Minibinder Design Against a Phage Tail Completion Protein

A phenylalanine in a loop, next to an aspartate, marks this site on the target, the tail completion protein of an uncultured Caudovirales phage. All structures and binding outcomes here are computed predictions, not laboratory measurements.

Target sequence: MEKTLNQLRKEFELIATEHRQINSFFFGEFLDAVSRDAVTYPMMVVSLQPSQIGDFNVGINAIITICDKYNQSDYDQINEIHSDCLSICKDIHTTFKQWRFEEFLDIEGTIATTPFINRSQDVTAGWTMELAVNIFDTENWCNIPFDNYDFKNN

Starting binder, 89 residues: SAVKEYLREKLAELEALADLPDEERQRRAKDIMREVLTTLLAMYENAKTLKERHEAFKNFAILWKEAEENQNDKNFHEKIVKKMREVLQ

Mutations are always in the binder, and each step starts from the best design so far.

1. Binder E45, on helix 2, touches target M1, and F60, on helix 3, rests against target F136. Does E45Q with F60W leave binding unchanged? Result: No, predicted binding goes up, and both mutations are kept. Q45 only grazes M1, while W60 reaches target F101, F104 and F136. The larger ring probably covers this aromatic patch better, though neither mutation is tested alone.

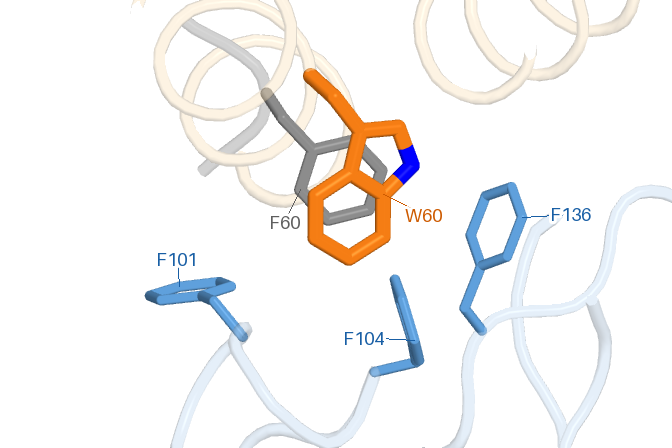
F60W beside target F101, F104 and F136, with the old side chain gray, the new one orange and target residues blue. In every panel, a dashed line is a polar contact in that particular model; a bond that most other predictions lack is treated as absent in the text.

2. Binder M33 touches target F56, while W64 hydrogen-bonds to its backbone and lies against target F101, F104 to D106, and N134 to F136. Is M33F with W64I an improvement? Result: No, predicted binding is far weaker. No reliable bound structure emerges. Isoleucine plausibly cannot replace tryptophan's broad surface and ring NH, though M33F may contribute.

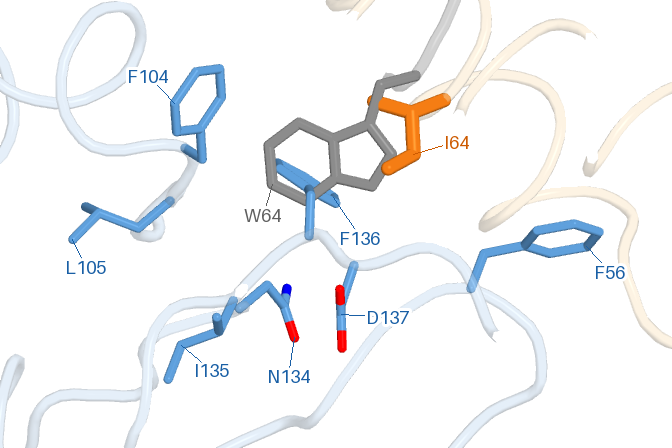
W64I among target F56, F104, L105, N134 and F136.

3. Binder Q71, on helix 3, hydrogen-bonds to target N57 and the backbone of D55 and F56. Is Q71E an improvement or a regression? Result: A large predicted regression. The binder's placement becomes uncertain. Glutamate lacks the amide's hydrogen-bond donor and brings negative charge toward D55, both likely costs.

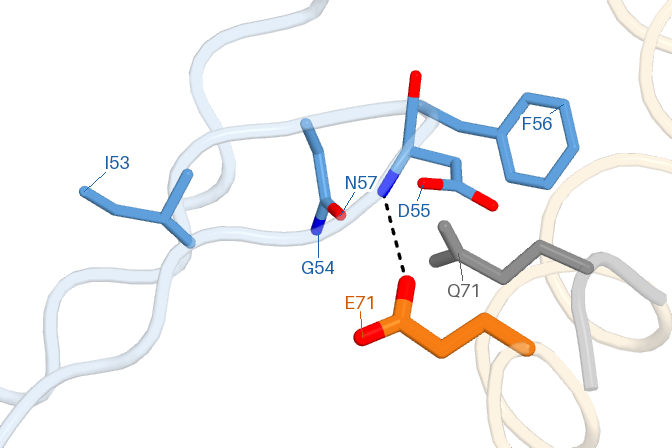
Q71E near target G54, D55, F56 and N57.

4. Binder K30, on helix 2, forms a salt bridge with target D55 and touches F56. Does K30L leave binding unchanged? Result: No, predicted binding falls sharply. The complex cannot be modelled dependably, perhaps because leucine has no charge to pair with D55.

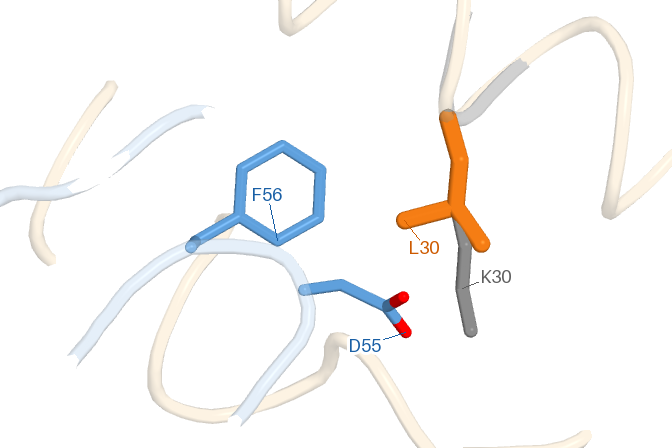
K30L, overlaid on the earlier design's pose, beside target D55 and F56.

5. Binder W60 covers target F101, F104 and F136, and A61 touches F101. Is W60Y with A61G an improvement? Result: No, it is a major predicted setback. The new contacts cannot be trusted. Tyrosine offers less nonpolar surface and glycine tends to loosen helices, so either could be responsible.

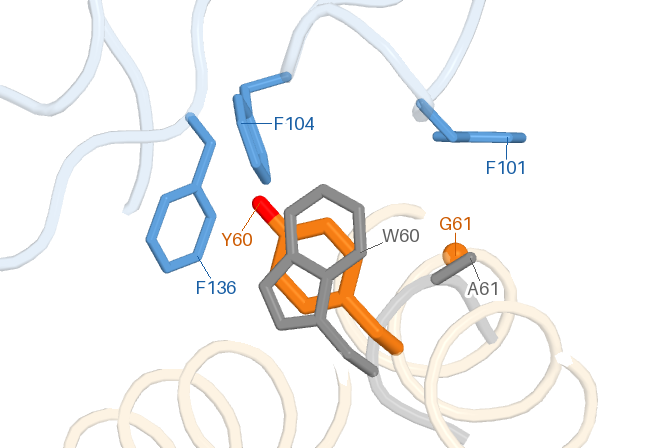
W60Y and A61G by target F101, F104 and F136.

6. Binder R34, on helix 2, forms salt bridges with target D55 and E139 and leans on F56. Is R34K an improvement or a regression? Result: A severe predicted regression. No convincing arrangement appears, although the charge is preserved. Spanning these acids seems to require arginine's reach and forked guanidinium group.

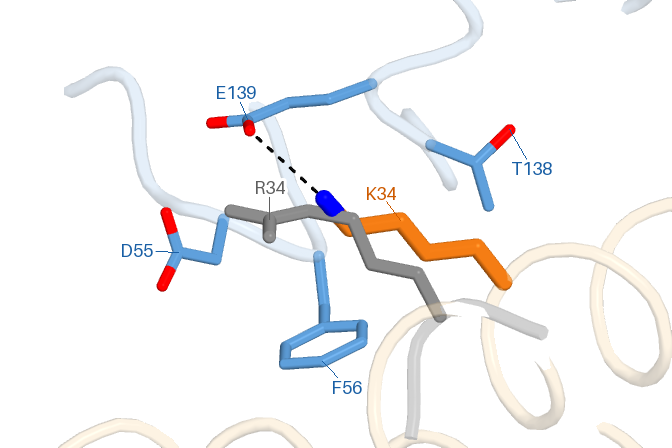
R34K with target D55, F56, T138 and E139.

7. Binder W60 still sits on the target's aromatic patch, with A61 against target F101. Does W60Y with A61P leave binding unchanged? Result: No, predicted binding drops steeply. The binder finds no clear position. Proline may distort helix 3, but W60Y, shared with step 5, could also explain both losses.

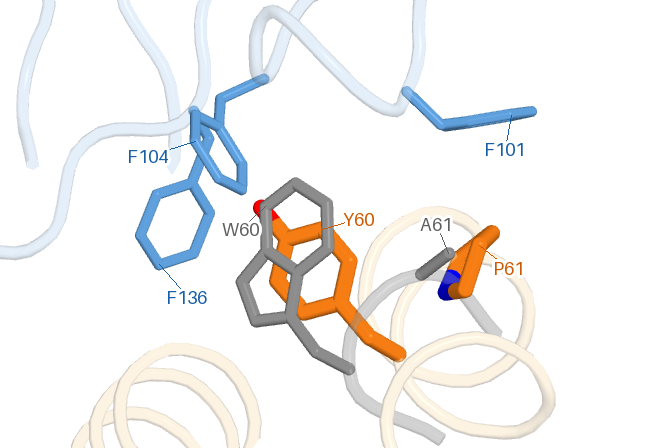
W60Y and A61P by target F101, F104 and F136.

8. Binder L37 touches target F56 and F136, and binder F57 touches target F101 and E102. Is L37I with F57Y an improvement over the best design so far? Result: No, predicted binding is weaker. I37 keeps the same partners, but Y57 loses E102, and binder W64 loses target F104. The packing may be less snug, though the cause could be either mutation.

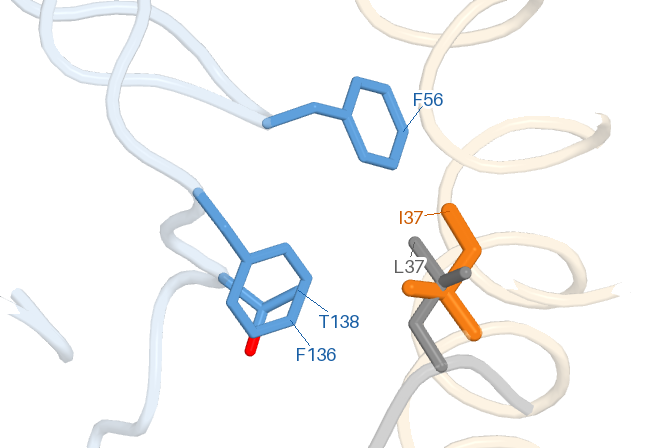
L37I next to target F56, F136 and T138.

9. Binder K30 pairs with target D55, and A67, on helix 3, sits against target F56. Is K30L with A67W an improvement or a regression? Result: A large regression in modelled binding. No dependable interface is found. K30L alone does similar damage, so any crowding by tryptophan remains a guess.

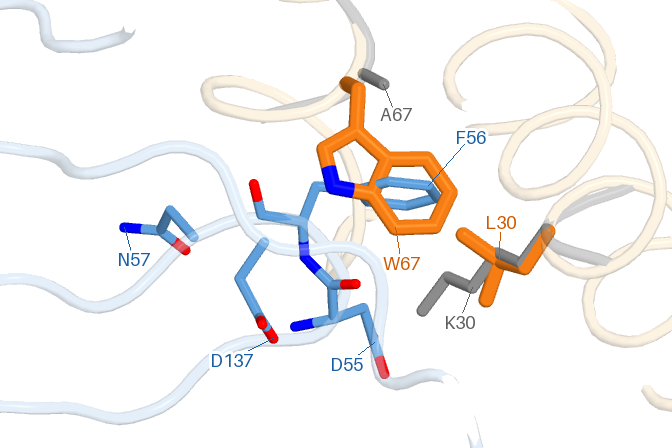
K30L and A67W, overlaid on the earlier pose, near target D55, F56 and N57.

10. Binder E68 touches target N57 and hydrogen-bonds to N134, while binder Q71 bonds to target D55, F56 and N57. Does E68A with Q71A leave binding unchanged? Result: No, predicted binding goes down. A68 still touches N57, and A71 touches D55 and F56, but the hydrogen bonds vanish, as does a salt bridge from binder K65 to target D106. These polar losses probably account for the decline.

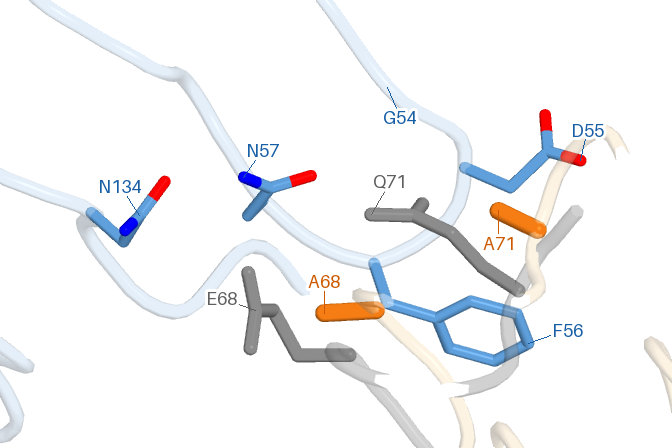
E68A and Q71A with target D55, F56, N57 and N134.

11. Binder T38, on helix 2, only brushes target T138. Is T38R an improvement? Result: Yes, a large predicted improvement, and it is carried forward. R38 hydrogen-bonds to the backbone and side chain of T138 and lies against T138 and N140. Arginine's length apparently engages a target loop that threonine can hardly reach.

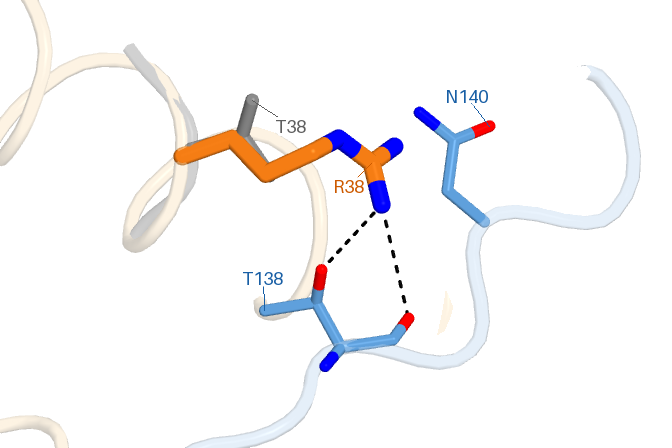
T38R beside target T138 and N140.

12. Binder K30 forms its salt bridge with target D55, and both K30 and A67 touch target F56. Is K30R with A67L an improvement or a regression? Result: A steep predicted regression. The bound geometry is unresolved. Charge is retained, so extra bulk around F56, from either mutation, is a plausible cause.

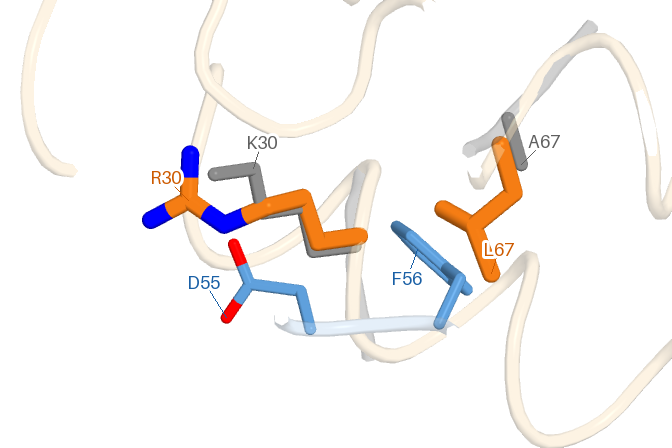
K30R and A67L, overlaid on the earlier pose, by target D55 and F56.

13. Binder R34 pairs with target D55 and E139, and both R34 and R38 hydrogen-bond to target T138. Does R34Y with R38S leave binding unchanged? Result: No, expected binding falls a long way. No credible complex results. The replacements are uncharged and serine is short, which likely dismantles this polar network.

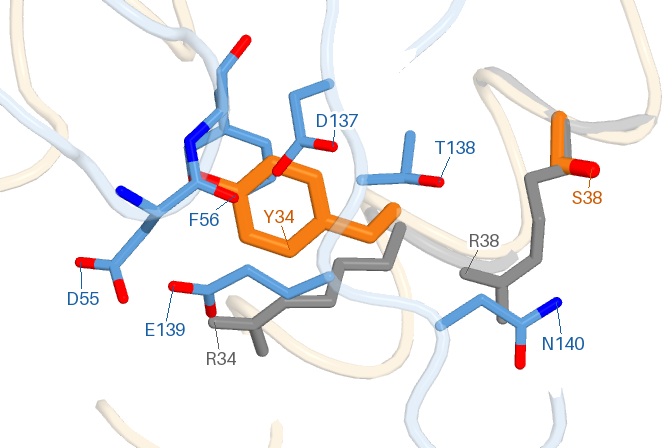
R34Y and R38S, overlaid on the earlier pose, near target D55, T138, E139 and N140.

14. Binder E66 has no lasting target contact, while E68 touches target N57 and sits near the like-charged D106. Is E66A with E68M an improvement? Result: Yes, predicted binding improves, and both mutations stay. A66 also lacks a steady partner, but M68 nestles against target F56, N57, D106 and N134. Binder R34 loses its bond to the target's T138 backbone. Better packing and less repulsion probably outweigh that loss, though E66A's share is unknown.

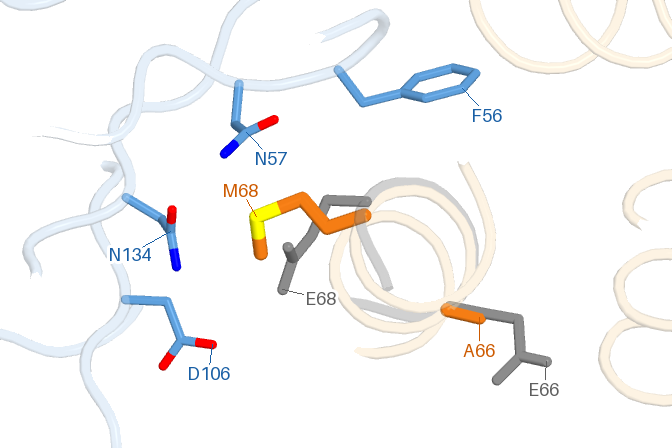
E68M and E66A with target F56, N57, D106 and N134.

15. Binder Q71 still hydrogen-bonds to target D55, F56 and N57. With R38, A66 and M68 now in the binder, is Q71E an improvement or a regression? Result: A predicted regression, milder than in step 3. E71 touches target G54, D55 and F56 but hydrogen-bonds only to the D55 backbone, close to that residue's negative charge. The intervening gains may cushion the lost bonds and repulsion.

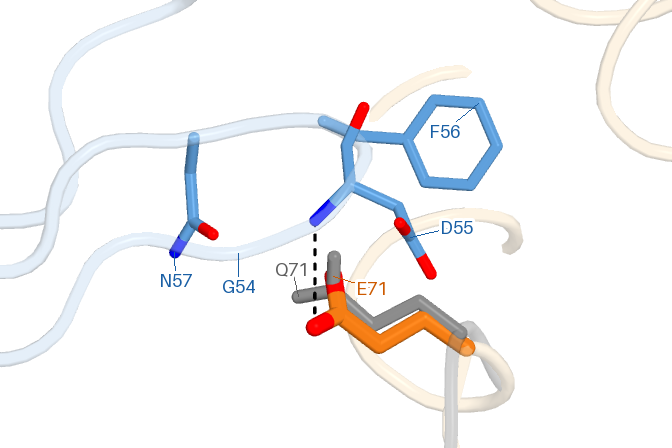
Q71E beside target G54, D55, F56 and N57.

16. Binder Q45 touches target M1, and Q71 bonds to the target stretch from D55 to N57. Does Q45L with Q71R leave binding unchanged? Result: No, computed binding drops greatly. The binder cannot be placed with confidence. Despite complementing D55 in charge, arginine may be too long here, although Q45L could also matter.

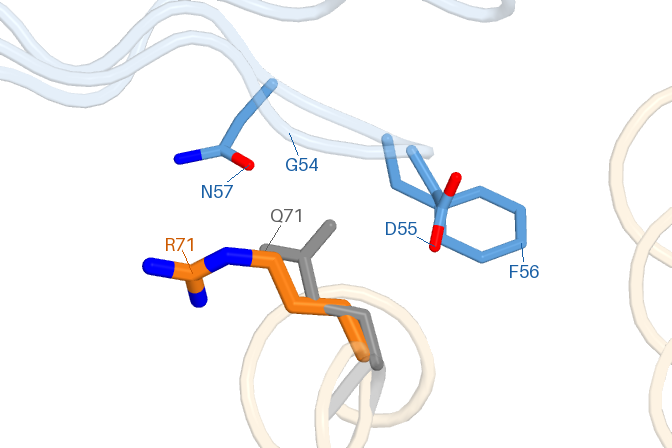
Q71R, overlaid on the earlier pose, near target G54, D55, F56 and N57.

17. Binder Q71 rests on target F56 while making those same hydrogen bonds. Is Q71Y an improvement? Result: No, predicted binding is much poorer. No trustworthy contacts emerge. A rigid, bulky ring probably cannot reproduce the amide's fit against the target backbone.

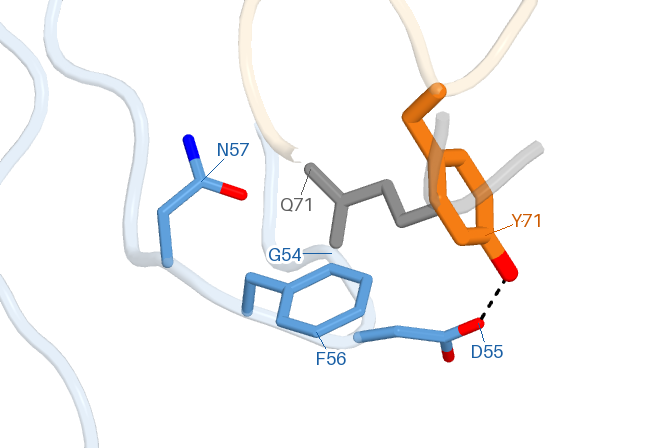
Q71Y by target G54, D55, F56 and N57.

18. Binder L37 touches target F56, F136 and T138, and M68 touches target F56, N57, D106 and N134. Is L37W with M68H an improvement or a regression? Result: A large predicted regression. How the chains meet is left uncertain. Tryptophan may overfill leucine's space, or polar histidine may fit less well than flexible methionine.

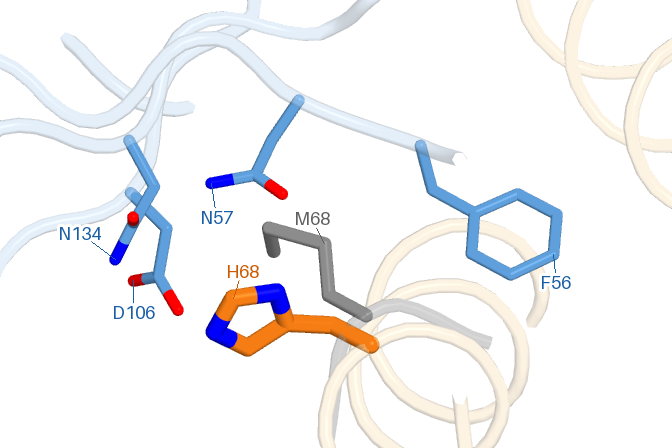
M68H among target F56, N57, D106 and N134.

The best design overall comes from step 14. It carries T38R, E45Q, F60W, E66A and E68M, and is predicted to bind far better than the start, with a confidently modelled interface.

Final binder: SAVKEYLREKLAELEALADLPDEERQRRAKDIMREVLRTLLAMYQNAKTLKERHEAFKNWAILWKAAMENQNDKNFHEKIVKKMREVLQ

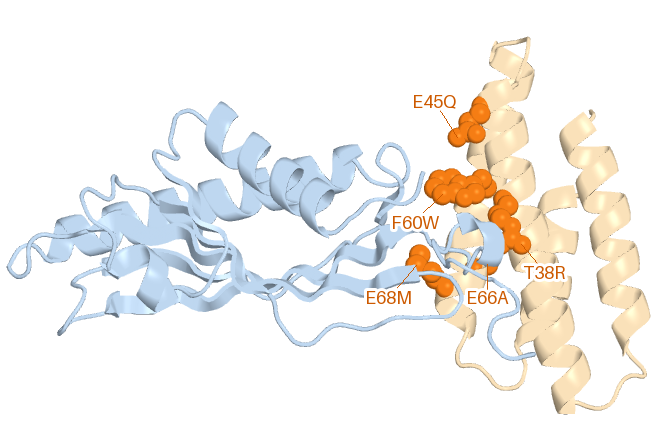
The final complex, with the target pale blue, the binder pale orange and side chains that differ from the start as orange spheres.

The predictions favor a hydrophobic binder face edged with precise polar contacts. Tryptophans at binder positions 60 and 64 cover target F101, F104 and F136, supported by binder L41, F57 and A61. Binder M33, L37, A67, M68 and F76 surround target F56. Along helix 2, the predictions favor lysine at 30 for target D55, arginine at 34 for D55 and E139, and arginine at 38 for T138 and N140. Glutamine at 71 best suits the target backbone around F56.

Single mutations argue against leucine at 30, lysine at 34, and an acid or bulky ring at 71. Paired mutations suggest, less firmly, avoiding extra bulk at 33, 37 and 67, smaller side chains at 60 and 64, helix breakers at 61, and negative charge near target D106.